# Designing a minibinder against a TonB C-terminal domain-containing protein

The target is a TonB C-terminal domain-containing protein from Roseivirga.

Target sequence: MKKLSLLLVIVLFASCGEEDLYIKPDGSDIQAAGIVSDDKSSSDQVFLMTEESPEFPGGMSNYNKFLRENLKYPEEAKNLGIEGNVYISFIVQETGELSDFEVVRSVGGGCDEEALRVLMDSPNWTPGKQGGKTVKTRMQIRTVFRL

Starting binder: ERRYRFPNSENIRQQFEQFFERLEQAIQGNEEARRKLEEIKRLVEKLLAGEYSREDLRRLRELLRRIYNSNKDKMSPSLQNMIRHFLQFLPFLQ

Folding the sequences together gives this model.
């Protein structure tokens, strides 16, 4: 009687949710529902596309202002006429802190180090959001060195 | 010449599946956009498999821009942001 009611609730829950979550009392071995542990692992998930993108506080116009005020053309690069774009990949954490910096396209002449320095000196960014929750978001940025 | 390797995980595949579903809804009734989306899906599979060329990236960027520009008014702001986010990532893979 009560066990039948539980089975009915589980079926209705599965059909209503249409998601990954269900429990089947068939032999009471619901380890097939290792789905819960996958959900716990999703806290380490890094998003590539978010409904609300991470951004510098006040938006990208403020980021451009931050660069103008803080980016210094390295003397070595200036003296050698070195120009180009430094591409940096990084993660915006749920807190807005930046981490996991990687220079993926370098210029040299000190430009790579300067681009990293300025980016690392930024204030916390507004984190990305997905499904109403703050999430870790992979970002990339291009820093232009032009004489 | 090291390039950032495009991630290939269950979570990333689920992100793309959700993204494609939202795109498909936004382009309902647009046959030309539907054909572009099918090509986008095939190119993303090449990205996830690590078997993409620079031409594949250019084509993917072109298709995404065309879908966005032609259907922007039918897209929610969040979908527009997701497309913009993906477009920003593509040059990074070159």
């Amino acid at each position: 009687m009560k066990k039948l009611s539980l089975l009915l609730v589980i079926v209705l829950f599965a059909s209503c949710g249409e998601e990954d979550l269900y429990i089947k009392p068939d032999g009471s071995d619901i380890q097939a529902a290792g789905i819960v542990s996958d959900d716990k692992s999703s806290s380490d998930q890094v998003f590539l596309m978010t409904e609300e993108s991470p951004e510098f506080p006040g938006g990208m116009s403020n980021y451009n202002k931050f660069l103008r005020e803080n980016l210094k053309y390295p003397e070595e690069a200036k003296n050698l006429g070195i120009e180009g774009n430094v591409y940096i990949s990084f993660i915006v954490q749920e807190t807005g802190e930046l981490s996991d910096f990687e220079v993926v396209r370098s210029v040299g002449g000190g430009c790579d180090e300067e681009a990293l320095r300025v980016l690392m000196d930024s204030p916390n960014w507004t984190p990305g959001k997905q499904g109403g929750k703050t999430v870790k978001t992979r970002m990339q940025i291009r820093t232009v060195f032009r004489l | 010449e090291r390039r950032y390797r495009f991630p290939n995980s269950e979570n990333i595949r689920q992100q793309f599946e959700q993204f494609f579903e939202r795109l498909e809804q936004a382009i309902q009734g647009n046959e030309e956009a539907r054909r572009k989306l099918e090509e986008i899906k095939r190119l993303v599979e090449k990205l996830l498999a690590g078997e993409y060329s620079r031409e594949d990236l250019r084509r993917l960027r072109e298709l995404l821009r065309r879908i966005y520009n032609s259907n922007k008014d039918k897209m929610s702001p969040s979908l527009q942001n997701m497309i913009r986010h993906f477009l920003q990532f593509l040059p990074f893979l070159q």

All structures and outcomes here are predicted by computation, not measured.

## Near target Gln45 and Glu51

The first mutant is R2E + N11G + Q15W. Binder Arg2 has no steady contact, while in helix 1 Asn11 rests on target Gln45, and Gln15 lies against target Phe47 and hydrogen-bonds to the backbone of Val46 and Leu48. The mutant underperforms badly in silico, and the starting design remains the running best. No reliable pose emerges, possibly because tryptophan cannot reproduce the glutamine amide's hydrogen bonds.

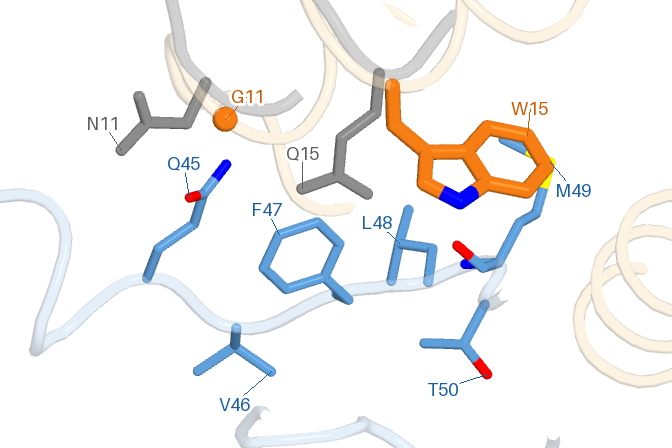
Q15W and N11G on the earlier pose beside target Gln45 to Thr50, with old side chains gray, new ones orange and target residues blue. These views use one predicted model apiece and draw its polar contacts as dashes; the description keeps to bonds found in a majority of the models.

S78H + F86Y changes helix 4, where binder Ser78 touches target Glu51 and Phe86 packs against target Met49. The calculation strongly disfavors the pair. The binder finds no dependable placement; histidine may crowd Glu51, or the tyrosine hydroxyl may suit a nonpolar contact poorly.

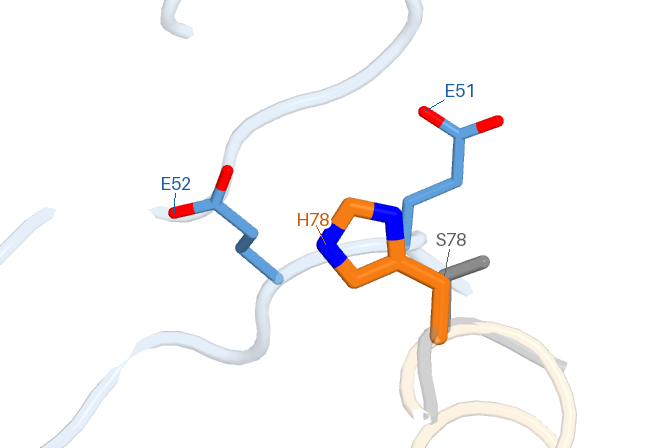
S78H on the earlier pose, near target Glu51 and Glu52.

P7E + N11S replaces binder Pro7, a loop residue with no lasting target contact, and Asn11, which leans on target Gln45. The calculation is essentially indifferent, so neither swap is kept. In a shifted pose, Ser11 touches and hydrogen-bonds to Gln45, while Glu7 stays free. An extra hydrogen bond need not improve a design.

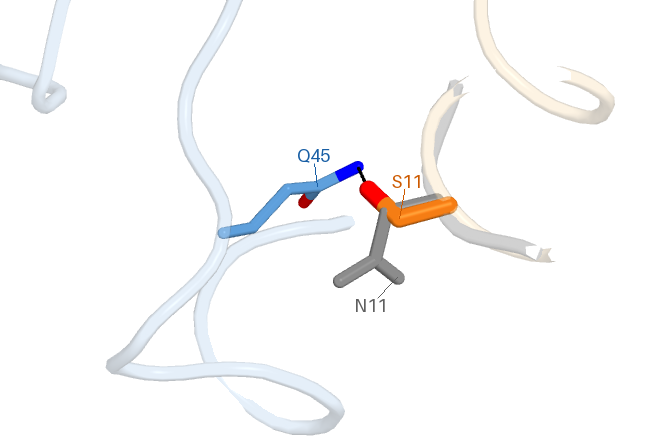
N11S beside target Gln45, with the old binder laid onto the new pose.

## Around target Leu48, Met49 and Gln140

In F19M + Q88W, the outgoing binder residues are Phe19, which packs on target Met49, and Gln88, whose backbone hydrogen-bonds to target Gln140. This mutant underperforms in silico. Met19 still reaches Met49, but the pose moves, Trp88 only grazes Gln140, and binder Met82 loses target Thr50. The bulky indole apparently buys little packing, though either swap could be responsible.

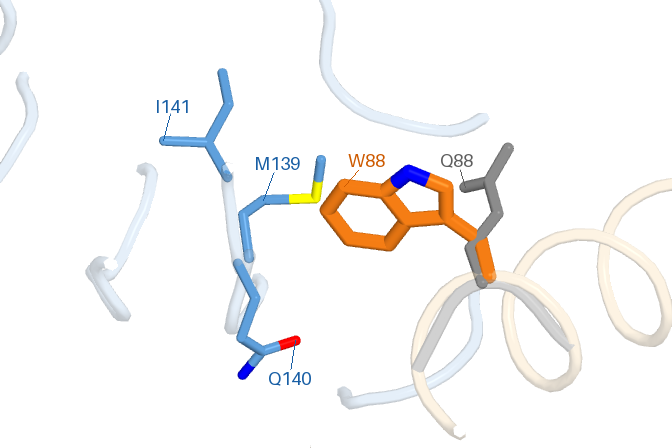
Q88W near target Met139, Gln140 and Ile141, with the old binder laid onto the new pose.

I12L + Q15R alters binder Ile12, which sits against target Leu48, and Gln15, the partner of the target backbone at Val46 and Leu48. The result is heavily disfavored by the calculation, and no pose is convincing. Arginine's side chain donates hydrogen bonds but cannot accept them, so it may be a poor substitute for an amide.

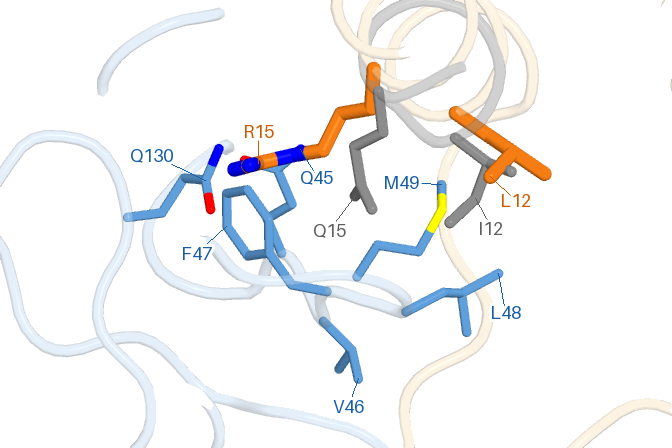
Q15R and I12L on the earlier pose, with target Gln45 to Met49 and Gln130.

Next comes I12V + M82G + F92K. Binder Ile12 touches target Leu48, Met82 spans target Met49, Thr50 and Glu51, and Phe92 covers target Ser89, Val104 and Gln140. In silico, the mutant underperforms by a wide margin. Its placement is uncertain, plausibly because it trims or removes nonpolar side chains and brings a charge toward Val104 all at once.

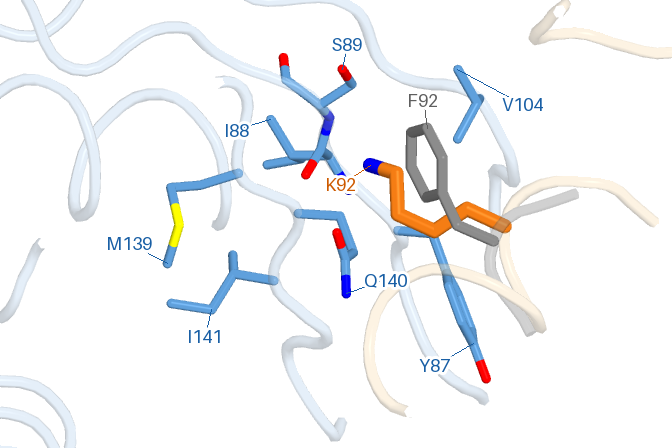
F92K on the earlier pose, among target residues including Tyr87, Ser89, Val104 and Gln140.

N81A + F86Y replaces binder Asn81, which hydrogen-bonds to the backbone of target Glu51, and Phe86, which lies on target Met49. The calculation strongly disfavors it and gives no trustworthy pose. Alanine's side chain cannot hydrogen-bond, and suspicion of Tyr86 grows, although that swap is never tested alone.

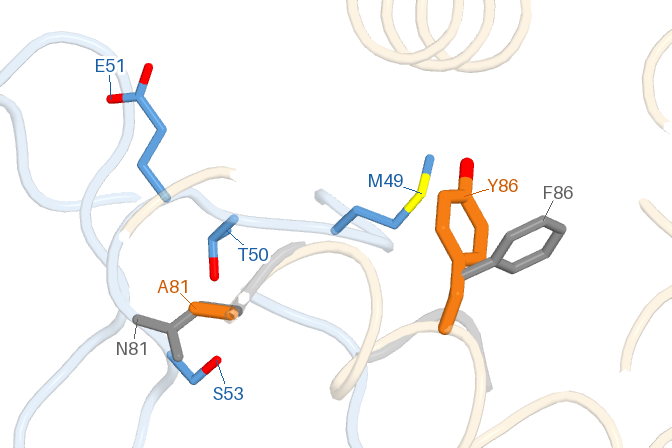
F86Y and N81A on the earlier pose, beside target Met49, Thr50, Glu51 and Ser53.

N11Q + S78G swaps binder Asn11, against target Gln45, and Ser78, against target Glu51. The mutant outperforms the starting design in silico and becomes the running best. Gln11 keeps the Gln45 contact, Gly78 merely brushes Thr50 and Glu51, and the pose adjusts so that binder Phe16 also packs on target Leu48. A longer reach at 11 or less bulk at 78 may let the helices settle better.

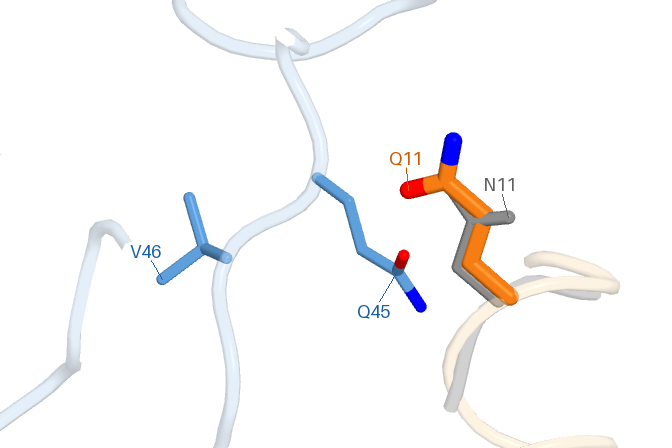
N11Q by target Gln45 and Val46, with the old binder laid onto the new pose.

## Along the target loop and neighboring strands

Q15V + R22S removes binder Gln15, with its hydrogen bonds to the target backbone, and Arg22, which forms a salt bridge with target Glu51. It falls far below the running best in silico. No credible pose remains, probably because valine has no polar side-chain atoms and serine lacks arginine's charge and reach.

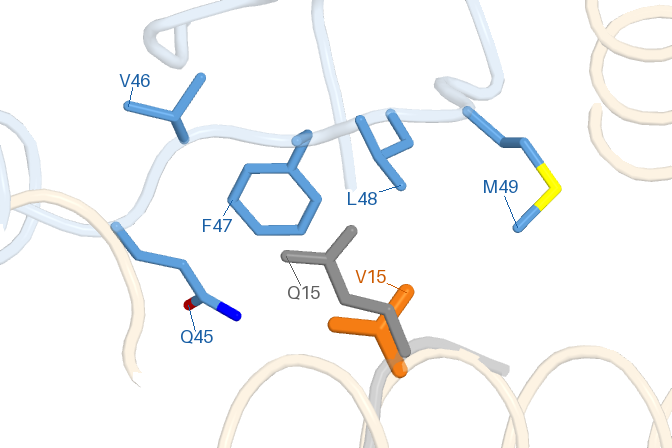
Q15V on the earlier pose, facing target Gln45 to Met49.

In R3P + F86L + P91E, binder Arg3 has no steady partner, Phe86 packs on target Met49, and Pro91 skims target Tyr87 and Arg105. The calculation favors this mutant, making it the running best. Leu86 retains Met49, while Pro3 and Glu91 make no lasting contact. As the pose shifts, binder Gln15 gains packing and a hydrogen bond with target Gln45, though binder Phe6 leaves target Leu48 and Phe89 leaves target Gln140. Leucine may fit more easily, or removing proline may relax helix 4; the contacts cannot say which.

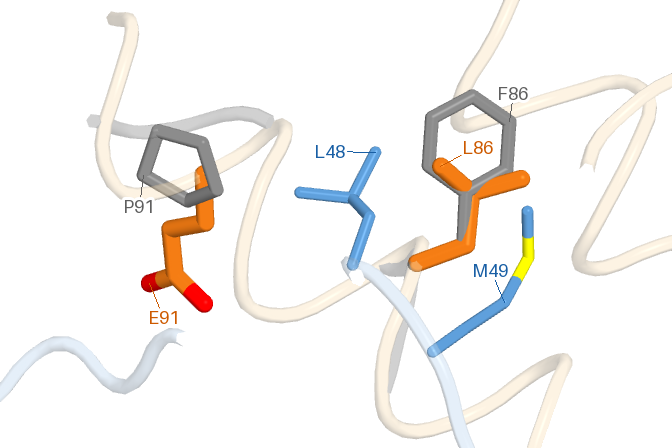
F86L and P91E, drawn with target Leu48 and Met49 and the old binder laid onto the new pose.

F16S + E21R + F89L changes binder Phe16, which covers target Leu48 and Met49, Glu21, which has no steady contact, and Phe89, which meets Leu48. The mutant is sharply disfavored by the calculation. Leu89 touches Leu48 and target Gln140, but neither Ser16 nor Arg21 engages the target. Binder Phe6 regains Leu48 and Gln11 bonds to the target Val46 backbone, yet the hydrogen bonds from binder Gln15 to target Gln45 and binder His85 to the target Thr50 side chain disappear. Losing the Phe16 ring seems the likeliest cost.

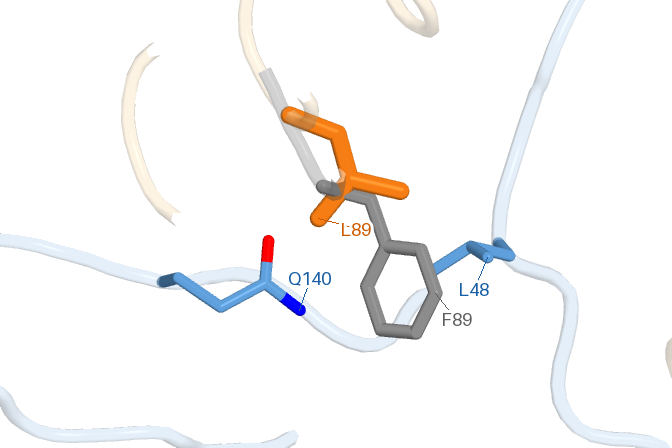
F89L with target Leu48 and Gln140.

Q11K + Q15N + F92L involves both contacting helices. Binder Gln11 touches target Ser41 and Gln45, bonding to the Ser41 backbone; Gln15 engages target Gln45 through Leu48; and Phe92 packs on target Tyr87, Val104 and Gln140. The mutant underperforms in silico. Lys11 moves to target Asp44 and Val46, Asn15 bonds to the target backbone at Leu48 and Met49, and Leu92 keeps only Gln140. Binder Phe6 and Phe89 recover Leu48 and Gln140, respectively. The shorter amide seems to preserve a pose but shift its register, while leucine may cover too little.

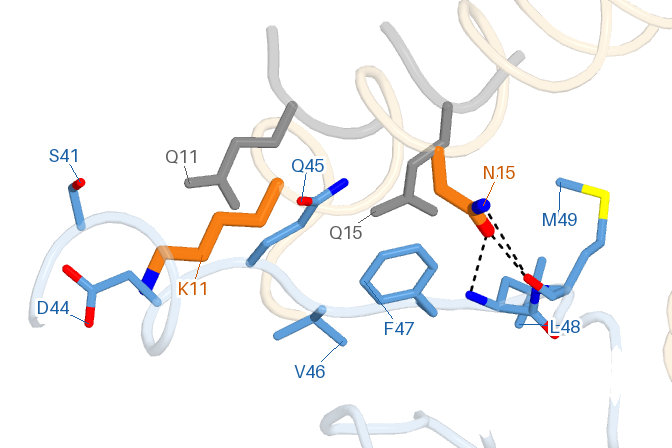
Q15N and Q11K beside target Ser41 and Asp44 to Met49.

With Q88A + F92M, the swaps fall on binder Gln88, now without a steady contact, and Phe92, on target Tyr87, Val104 and Gln140. This mutant outperforms the running best in silico and takes its place. Ala88 lightly touches Gln140, Met92 keeps the ring's partners and adds target Ser89, and the backbone of binder Glu91 hydrogen-bonds to target Arg105. Flexible methionine may follow this surface better, though alanine, which favors helices, could also contribute.

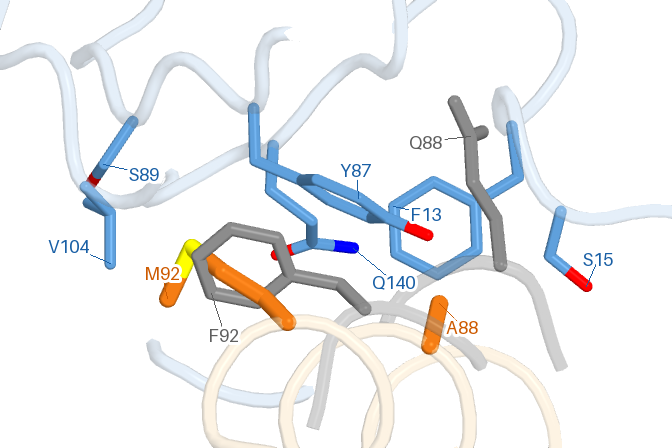
F92M and Q88A, with target residues including Tyr87, Ser89, Val104 and Gln140.

## The surface around target Met49

F19Y adds a hydroxyl to the binder ring that packs on target Met49. The calculation strongly disfavors this single swap. Tyr19 still touches Met49, but the pose shifts, separating binder Met92 from target Ser89 and breaking the hydrogen bonds of binder Gln15 to target Gln45 and binder Glu91 to target Arg105. The hydroxyl probably lacks room or a polar partner.

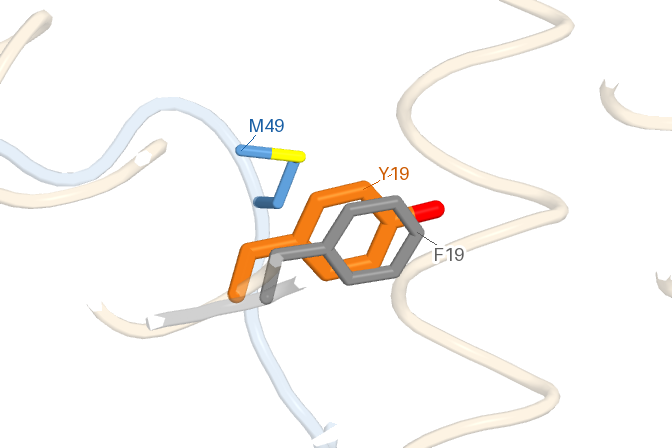
F19Y next to target Met49.

H85M replaces a binder histidine that packs on target Leu48, Met49 and Thr50 and hydrogen-bonds to the Thr50 side chain and the backbone of Thr50 and Arg138. The swap is favored by the calculation and joins the running best. Met85 packs on target Met49, Thr50 and Ser53 without those bonds. Binder Met92 leaves target Ser89 and takes over from Glu91 the backbone hydrogen bond to target Arg105. Histidine's bonds may not have repaid the cost of shielding a polar ring from water.

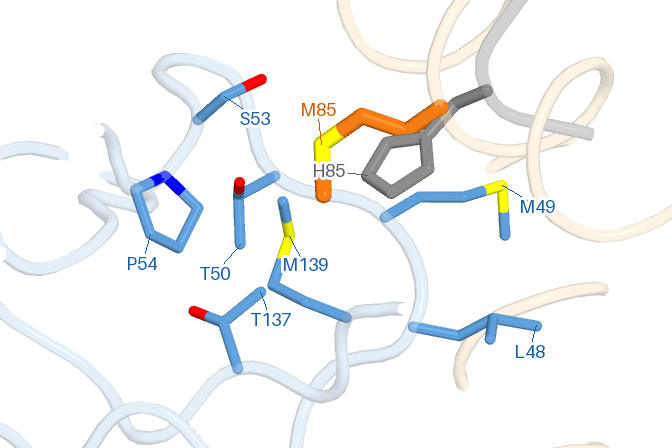
H85M among target residues including Leu48, Met49, Thr50 and Ser53.

I12V + F19Y shortens binder Ile12, now only glancing off target Val46 and Leu48, and again alters Phe19 on target Met49. The pair underperforms in silico. Val12 has no steady contact, Tyr19 stays on Met49, and binder Gln15 again loses its hydrogen bond to target Gln45. This echoes the single swap and points to tyrosine, although the contacts do not explain the milder penalty.

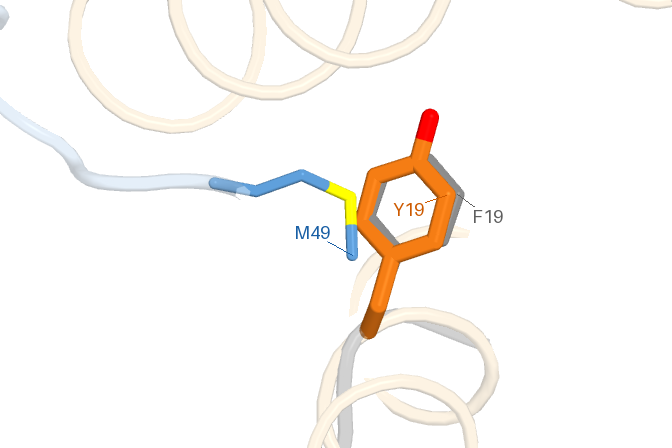
F19Y at target Met49, with the old binder laid onto the new pose.

Q15F + L86F replaces binder Gln15, which lies on target Phe47 and bonds to Gln45 and the Val46 and Leu48 backbone, and Leu86, which packs on target Met49. The mutant is severely disfavored by the calculation and has no reliable pose. Earlier designs tolerate Phe86, so losing the amide at 15 is the more likely cause.

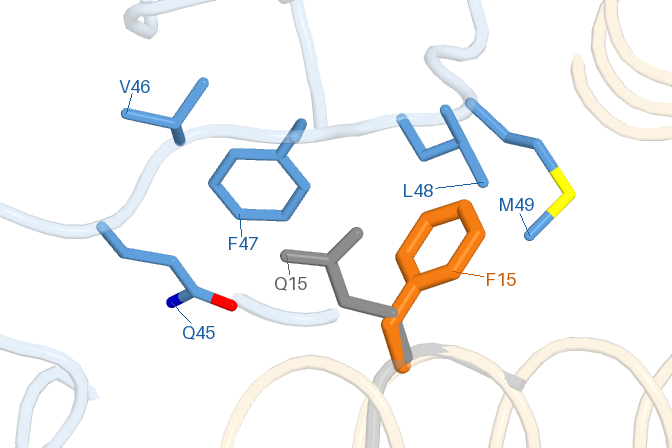
Q15F on the earlier pose, opposite target Gln45 to Met49.

## The whole interface

The best design overall is the H85M mutant, carrying R3P + N11Q + S78G + H85M + F86L + Q88A + P91E + F92M. It far outperforms the starting design in silico, and its interface is predicted with confidence.

Final binder: ERPYRFPNSEQIRQQFEQFFERLEQAIQGNEEARRKLEEIKRLVEKLLAGEYSREDLRRLRELLRRIYNSNKDKMSPGLQNMIRMLLAFLEMLQ

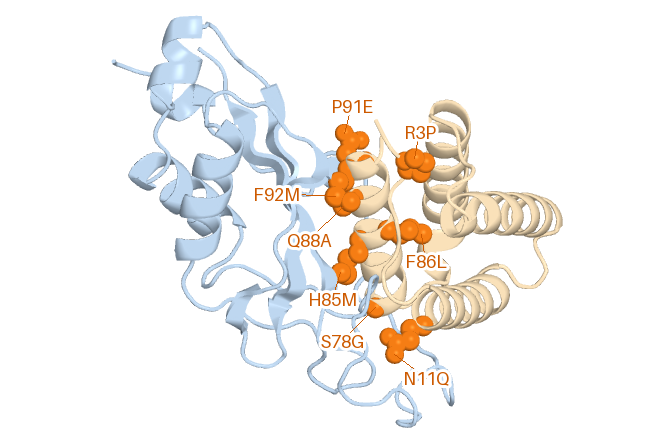
The final complex, with the target pale blue, the binder pale orange and side chains that differ from the start as orange spheres.

## What the target wants from a binder

The predictions favor a nonpolar surface around target Leu48 and Met49, supplied by binder Phe16, Phe19, Met82, Met85, Leu86 and Phe89. Single swaps give the firmest evidence: phenylalanine is preferred over tyrosine at 19, and methionine over histidine at 85. Methionine also suits binder position 92, against target Tyr87, Val104 and Gln140.

Polar side chains flank this patch. Binder Gln15 bonds to the target loop's backbone, and every mutant replacing it is disfavored, though always alongside other swaps. Binder Asn81 bonds to the target backbone at Thr50 and Glu51, and Arg22 pairs with Glu51. At the margins, the favored designs have glutamine at binder position 11 and small residues at 78 and 88.

The predictions argue against losing Gln15 or adding a hydroxyl at 19. More tentatively, they discourage tyrosine at 86, bulk at 78 or 88, a charge at 92, and stripping the large nonpolar side chains from 16 or 82.